The target is a HIT domain-containing protein from Blastocystis sp. subtype 1, possibly a single domain of it: MMHPGCAVRAMATGESTLFEKIANKSIPSKLLFEDDVCCAFYDVHPCAPVHFLVVPKKCENLTQLRYMRDDQEALVGHLMHVASKLAIREGLGDGYRIVVNDGKDALQSVFHLHIHVIGGKKCGWPPI

The starting binder is an antibody Fv: VH: EVQLVESGGGLVKPGGSLRLSCAASGYSISSYEMHWVRQAPGKGLEWIGYIIPSSGDTHYNEKFKTRFTISVDKAKNSAYLQMNSLRAEDTAVYYCTRIGSRTLALAYWGQGTLVTVSS VL: DIQMTQSPSSLSASVGDRVTITCRASEDIYNSLAWYQQKPGKVPKLLIYDASNLQTGVPSRFSGTGSGTDYTLTISSLQPEDVATYFCQQEAKRTATFGQGTKLEIK

Predicted structure:
Amino acid sequence: MMHPGCAVRAMATGESTLFEKIANKSIPSKLLFEDDVCCAFYDVHPCAPVHFLVVPKKCENLTQLRYMRDDQEALVGHLMHVASKLAIREGLGDGYRIVVNDGKDALQSVFHLHIHVIGGKKCGWPPI
Amino acid sequence: EVQLVESGGGLVKPGGSLRLSCAASGYSISSYEMHWVRQAPGKGLEWIGYIIPSSGDTHYNEKFKTRFTISVDKAKNSAYLQMNSLRAEDTAVYYCTRIGSRTLALAYWGQGTLVTVSS
Amino acid sequence: DIQMTQSPSSLSASVGDRVTITCRASEDIYNSLAWYQQKPGKVPKLLIYDASNLQTGVPSRFSGTGSGTDYTLTISSLQPEDVATYFCQQEAKRTATFGQGTKLEIK
């Protein structure tokens, strides 16, 4: 029985993820932000007037939020802080929604932690 | 140690052009957003624009967008400010600056380079 | 563009005084505000970021407060080395405008 997590772990152990390739510039992309540990860029299929991702430059087995190690807490906290600062810079001061998809039922398709920042319109409730 | 060193300032006649350089050391210029800021003699600080060096994406103060261009040469670990159609009011010290590791604020500043626009 | 207005434009105070400098934005900047110090003949130095966070190496007598459109830099006990021009800067939009500066002198 093959688990999706097994395939993702094999990819993460040896190959660059799509987001690592964007972060190391192997794939050209328009960046909103970069520092030494993370970058941000617009989603190619936006679901709102403003929709961007914040990602760590290196996956380091952080394929899903559920696999965060204790020594990665500072990194994930930094990603959230960057997301909030960039939301303001992108004009979302009146509100935005942050989404992290973990696993198949959340429709995660890239197994490299990424934080969605979504706004530029009034969001609906309930969230799904 | 992070250092930013500007060069290329000097005297230029009105209507002329000048290219300023900013050499970065102690880090890879590709890793952080950088800004250009100027200060006319005896005046305050005026923001010019920023670049995300790894991608080349730029954002400008509208005042300068048509005359000034920010660029980067990653191989030389350097950024540049191309200034065209210079005017007397462009006389200023020009700084390159970098954001902090925990902030979008400008944590690192070069020593500045003086540009004088005069007949 | 967001306009940043500082007051006062200049002030004189005595060593030991509590000094406040204000910065008003033309619209809400959501605490995306920095304060800089520029001593005579020197380059600017970051003091405060995100309205209230003290930059590493900055003395604890400096503090920042505020929200919305109104922000304040406070020096709790003025020292001789604090003679400088102080600038606020907003970062809430892709533009990063500065206030006009406040020149602080010792009486």

The site spans a strand carrying Leu32 to Asp35, its flanking loops, and a helix carrying Lys85, Ile88, Arg89 and Glu90. Binder residues are prefixed H: (heavy) or L: (light) and numbered sequentially along each chain; unprefixed residues are the target's. Every structure and verdict here comes from computation, and no affinity is measured. Each mutant is compared with the template, the best design so far.

What does L:N31F + L:E91V do to the starting design? Predicted affinity rises, and this mutant becomes the template. Position L:31, in CDR-L1, makes no steady target contact with either side chain. In CDR-L3, L:Glu91 only grazes Arg89, and the valine has no lasting contact. Elsewhere, H:Leu104 stops packing against Lys85. The contacts do not explain the gain, and neither substitution can be credited alone.

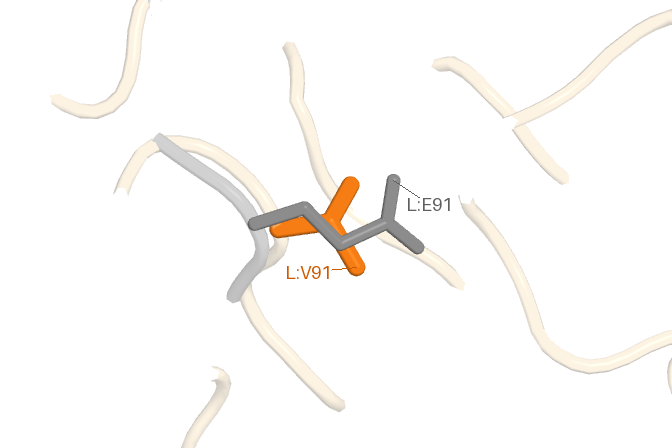
L:E91V is shown with the old side chain gray and the new one orange; target residues, blue in these close-ups, are too distant to appear here. These views use one predicted model apiece and draw its polar contacts as dashes; the text goes by what most predictions agree on, which may be fewer bonds.

How does L:A92T fare? It is predicted to be helpful and is carried forward. Alanine and threonine both just brush Ile88 and Arg89, so the visible changes lie elsewhere. H:Glu33 gains a backbone hydrogen bond with Glu34, H:Tyr50 bonds to the Leu32 backbone, and H:Ile52 packs on Phe33, while L:Arg94 gives up its bond to Tyr42 and its packing on Arg89. This CDR-L3 substitution may help indirectly, by settling the heavy chain against the strand.

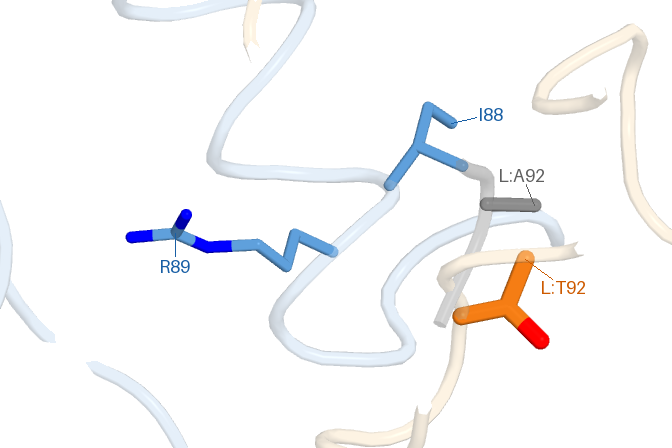
L:A92T is shown with Ile88 and Arg89.

What happens with H:R102V in CDR-H3? The mutant is predicted to bind more weakly and is set aside. The arginine has no steady contact in this template, whereas valine packs against His78, His81 and Val82. Meanwhile, H:Asp57 loses its salt bridge to Lys25, although H:Ser54 picks up a hydrogen bond to that lysine. The new packing may not repay the lost charge pair.

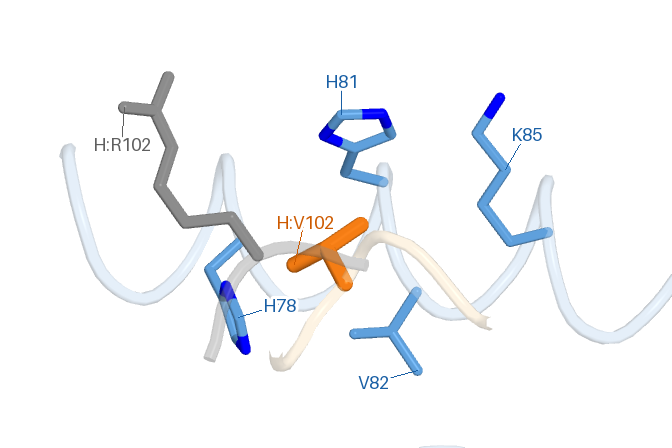
H:R102V is shown with His78, His81, Val82 and Lys85.

How does H:D57G + H:T58S compare with the template? Predicted affinity falls, so the template stays. In CDR-H2, H:Asp57 pairs with Lys25, packs on Lys30 and bonds to the Leu31 backbone, while H:Thr58 makes a backbone hydrogen bond to Lys30. Neither replacement keeps a steady contact, and the bonds to the Leu32 and Glu34 backbones go too. Losing an acid beside a lysine-rich loop, together with glycine's flexibility, plausibly loosens this edge.

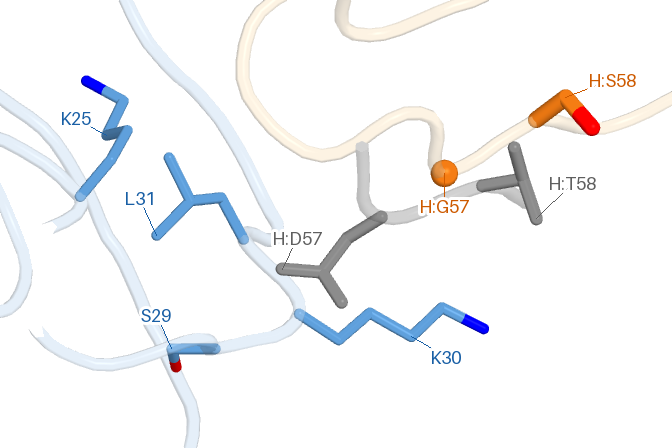
H:D57G + H:T58S is shown with Lys25, Ser29, Lys30 and Leu31.

What follows from H:E33L + H:L104E? The pair is predicted to be very harmful and is dropped. In the template, H:Glu33 of CDR-H1 forms a salt bridge with Arg89, and H:Leu104 of CDR-H3 lies against Phe33, Lys85, Leu86 and Arg89. The mutant cannot be placed on the target with confidence, so its contacts are unknown. Removing a charge partner and pushing a carboxylate into a partly hydrophobic pocket could each be costly.

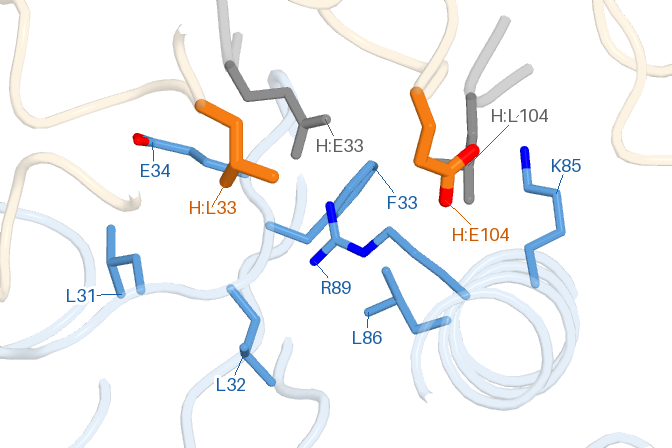
H:E33L + H:L104E is shown with Leu31 to Glu34, Lys85, Leu86 and Arg89.

What is the effect of H:A105W + L:I29T? This mutant is predicted to bind more tightly and becomes the template. Position H:105 in CDR-H3 has no steady target contact before or after, and position L:29 in CDR-L1 stays at the fringe of Ile88. H:Ser54 gains packing on Phe19, while H:Tyr50 loses packing on Arg89. A shift in loop shape is possible, but the contacts give no clear explanation.

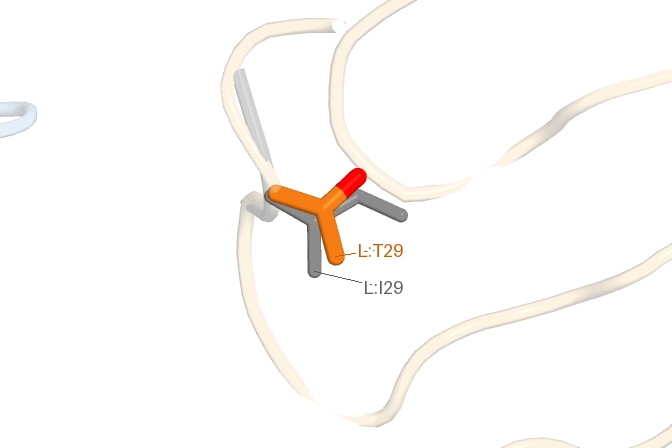
L:I29T is shown, with no target residue near enough to draw.

How does H:D57N + L:S32T turn out? It is predicted to be harmful and is not kept. Asparagine preserves the packing on Lys30 and the bond to the Leu31 backbone, but, being neutral, cannot form the Lys25 salt bridge. H:Thr58 also loses its bond to Lys30. In CDR-L1, threonine packs on Ile88, which serine only skims. With the earlier glycine mutant, this suggests that charge matters at H:57, though neither mutant changes that position alone.

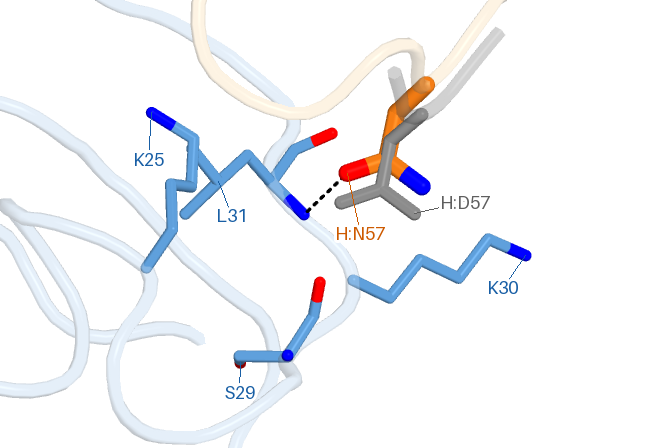
H:D57N is shown with Lys25, Ser29, Lys30 and Leu31.

What does H:Y32L + H:S54N do? Predicted affinity falls sharply, and the template stands. H:Tyr32 in CDR-H1 packs on Asp35 and Asp36 and hydrogen-bonds to Asp36; leucine, with no hydroxyl, keeps only the Asp35 packing. In CDR-H2, asparagine retains the bond H:Ser54 makes to Glu34, but packs on Glu34 instead of Phe19. H:Ser31 and H:Glu33 also lose their backbone bonds, suggesting that CDR-H1 slips along this acidic stretch.

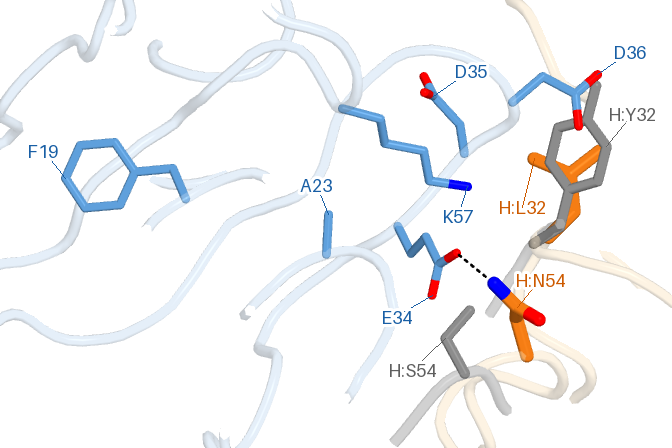
H:Y32L + H:S54N is shown with Phe19, Ala23, Glu34, Asp35, Asp36 and Lys57.

Where does H:Y50F + H:I52Y lead? The mutant is predicted to bind far more weakly and is discarded. In CDR-H2, H:Tyr50 bonds to the Leu32 backbone and to Arg89, while H:Ile52 lies along Leu31 to Glu34. Phenylalanine at H:50 has no steady contact. The new H:Tyr52 takes over those hydrogen bonds but packs only on Leu32 and Phe33, and H:Ser31 and H:Tyr32 lose their bonds to Asp36. Supplying the same bonds from another position appears to displace the binder.

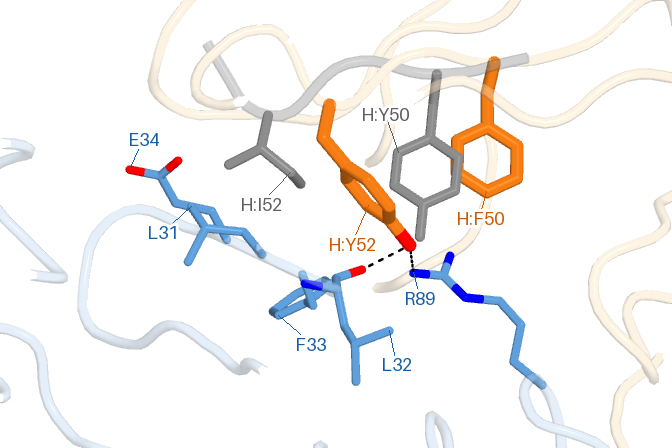
H:Y50F + H:I52Y is shown with Leu31 to Glu34 and Arg89.

What comes of H:S30D + H:S55I? Predicted affinity drops, leaving the template unchanged. H:Ser30 in CDR-H1 lightly touches Glu34 and Lys57, whereas aspartate forms a salt bridge with Lys25. In CDR-H2, isoleucine trades the serine's Ala23 contact for Lys30, Leu31 and Tyr42. However, H:Asp57 loses Lys25, H:His59 its Lys30 packing and H:Ser54 its Phe19 packing. The new contacts seem to replace better ones.

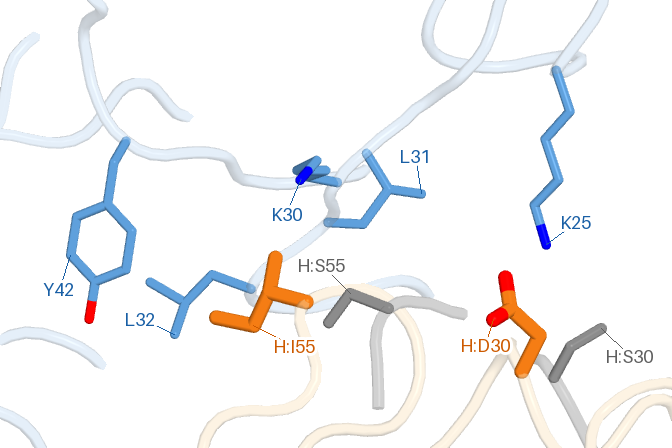
H:S30D + H:S55I is shown with Lys25, Lys30, Leu31, Leu32 and Tyr42, the old binder laid onto the new pose.

How does H:I99F in CDR-H3 compare? It is predicted to be harmless but no real improvement, so the template keeps isoleucine. Both side chains pack on Phe33. With the larger ring, H:Ile52 loses Leu32, and H:Leu104 loses Lys85 and Arg89. The position seems to accept either hydrophobic residue, with extra bulk perhaps nudging its neighbours aside.

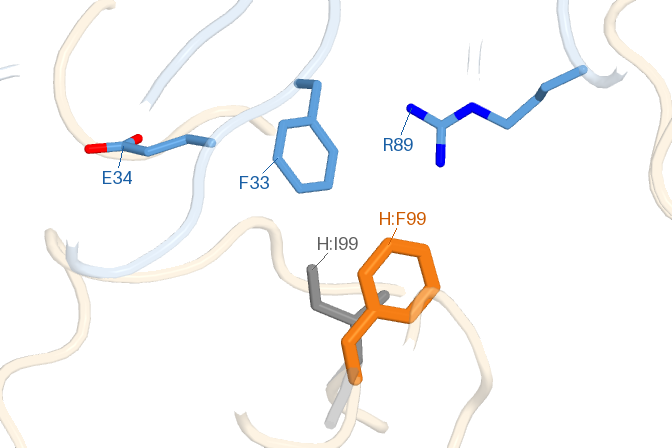
H:I99F is shown with Phe33, Glu34 and Arg89.

What is the result of H:H59Q + L:Y30A? Weaker binding is predicted, and the mutant is dropped. H:His59 in CDR-H2 packs on Lys30 and Leu32 and bonds to the Leu31 backbone; glutamine keeps none of this. L:Tyr30 in CDR-L1 covers Ile88 and Gly93 and bonds to Asp94, while alanine reaches only Ile88. The H:Asp57 salt bridge disappears too. Either ring, offering both a flat surface and a polar group, could be what is missed.

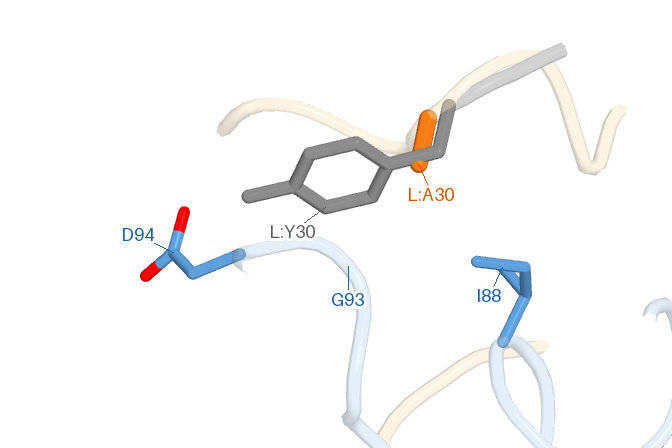
L:Y30A is shown with Ile88, Gly93 and Asp94.

What does H:I52Y do by itself? Predicted affinity falls steeply, so isoleucine stays. Tyrosine still packs on Leu31, Leu32 and Phe33 but loses Glu34. The bonds from H:Glu33 to the Glu34 backbone and from H:Tyr50 to the Leu32 backbone also break. The ring is probably too bulky for a close approach to the strand, which could also account for the earlier result with H:Y50F + H:I52Y.

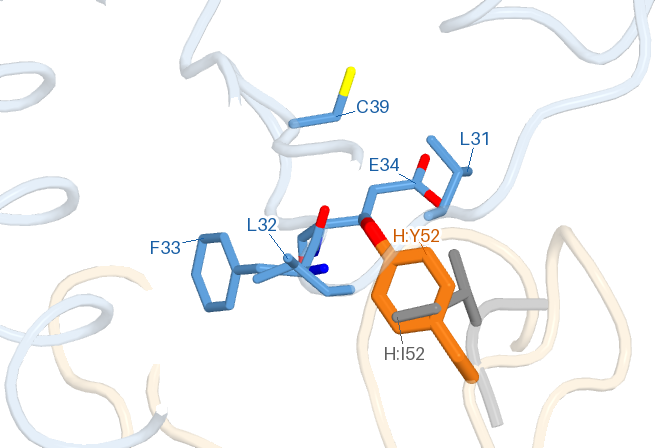
H:I52Y is shown with Leu31 to Glu34 and Cys39.

How does H:S30E + H:S31K fare in CDR-H1? The pair is predicted to be harmful and is not adopted. Glutamate merely brushes Glu34, and lysine keeps the serine's backbone bond and packing with Asp36 without adding a salt bridge. CDR-H2 loses its contacts with Phe19 and Ala23 and its salt bridge to Lys25. Both mutants with an acid at H:30 lose the H:Asp57 salt bridge, so that charge may disturb the neighbouring loop, though it is never tested alone.

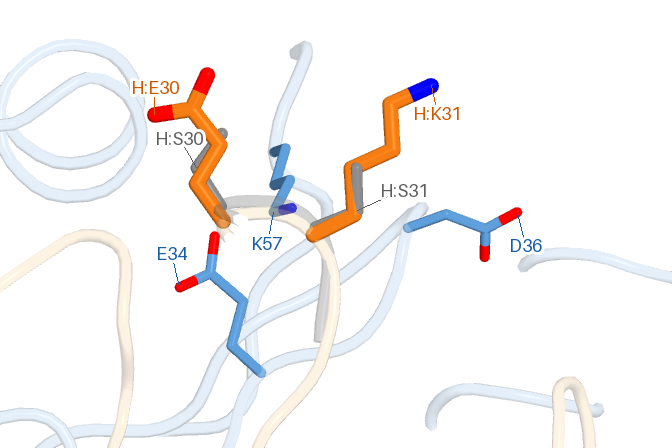
H:S30E + H:S31K is shown with Glu34, Asp36 and Lys57.

What happens with H:Y32T + H:S54N? This mutant is predicted to bind much more weakly, and the template holds. Threonine loses the tyrosine's contacts with Asp35 and Asp36 and only grazes Glu34. Asparagine again keeps the Glu34 bond while losing Phe19. Neither leucine nor threonine appears to replace the tyrosine's reach to Asp36, but both mutants carry H:S54N, which may share the blame.

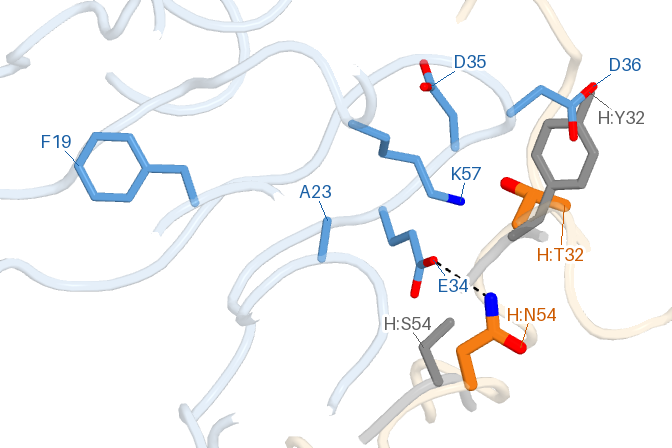
H:Y32T + H:S54N is shown with Phe19, Ala23, Glu34, Asp35, Asp36 and Lys57.

The best design overall carries H:A105W + L:I29T + L:N31F + L:E91V + L:A92T. It is predicted to bind far more tightly than the start, with a confidently modelled interface: VH: EVQLVESGGGLVKPGGSLRLSCAASGYSISSYEMHWVRQAPGKGLEWIGYIIPSSGDTHYNEKFKTRFTISVDKAKNSAYLQMNSLRAEDTAVYYCTRIGSRTLWLAYWGQGTLVTVSS VL: DIQMTQSPSSLSASVGDRVTITCRASEDTYFSLAWYQQKPGKVPKLLIYDASNLQTGVPSRFSGTGSGTDYTLTISSLQPEDVATYFCQQVTKRTATFGQGTKLEIK

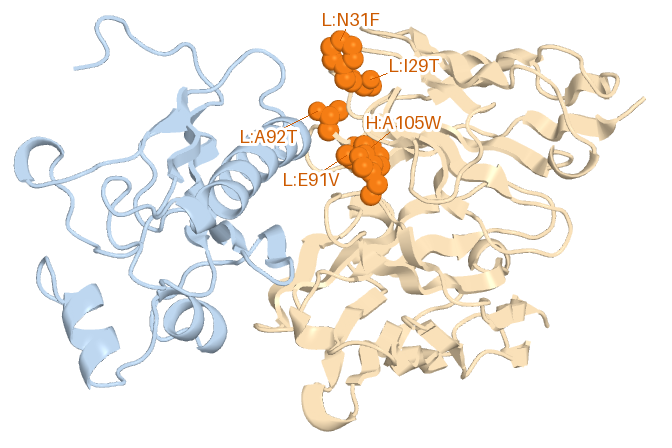
The final complex shows the target in pale blue, the binder in pale orange, and side chains that differ from the start as orange spheres.

What does this target want from a binder? The predictions favor a close fit along Leu31 to Asp36, with compact, hydrophobic H:Ile52 on the strand and hydrogen-bonding tyrosines at H:32 and H:50. They favor hydrophobic side chains at H:99 and H:104 against Phe33, and acids at H:33 and H:57 facing Arg89 and Lys25. Small serines at H:54 and H:55 and polar rings at H:59 and L:30 line the edges. Much of this rests on paired substitutions. The modelled salt bridges from L:Asp50 to Lys85 and L:Arg94 to Glu90 complete the interface but are untested.

The predictions disfavor tyrosine at H:52, and mutants that strip these charges and rings or win new contacts at the expense of established ones. They favor leaving the main contacts intact and adjusting the residues around them, since every predicted gain comes from positions with little or no direct target contact when substituted.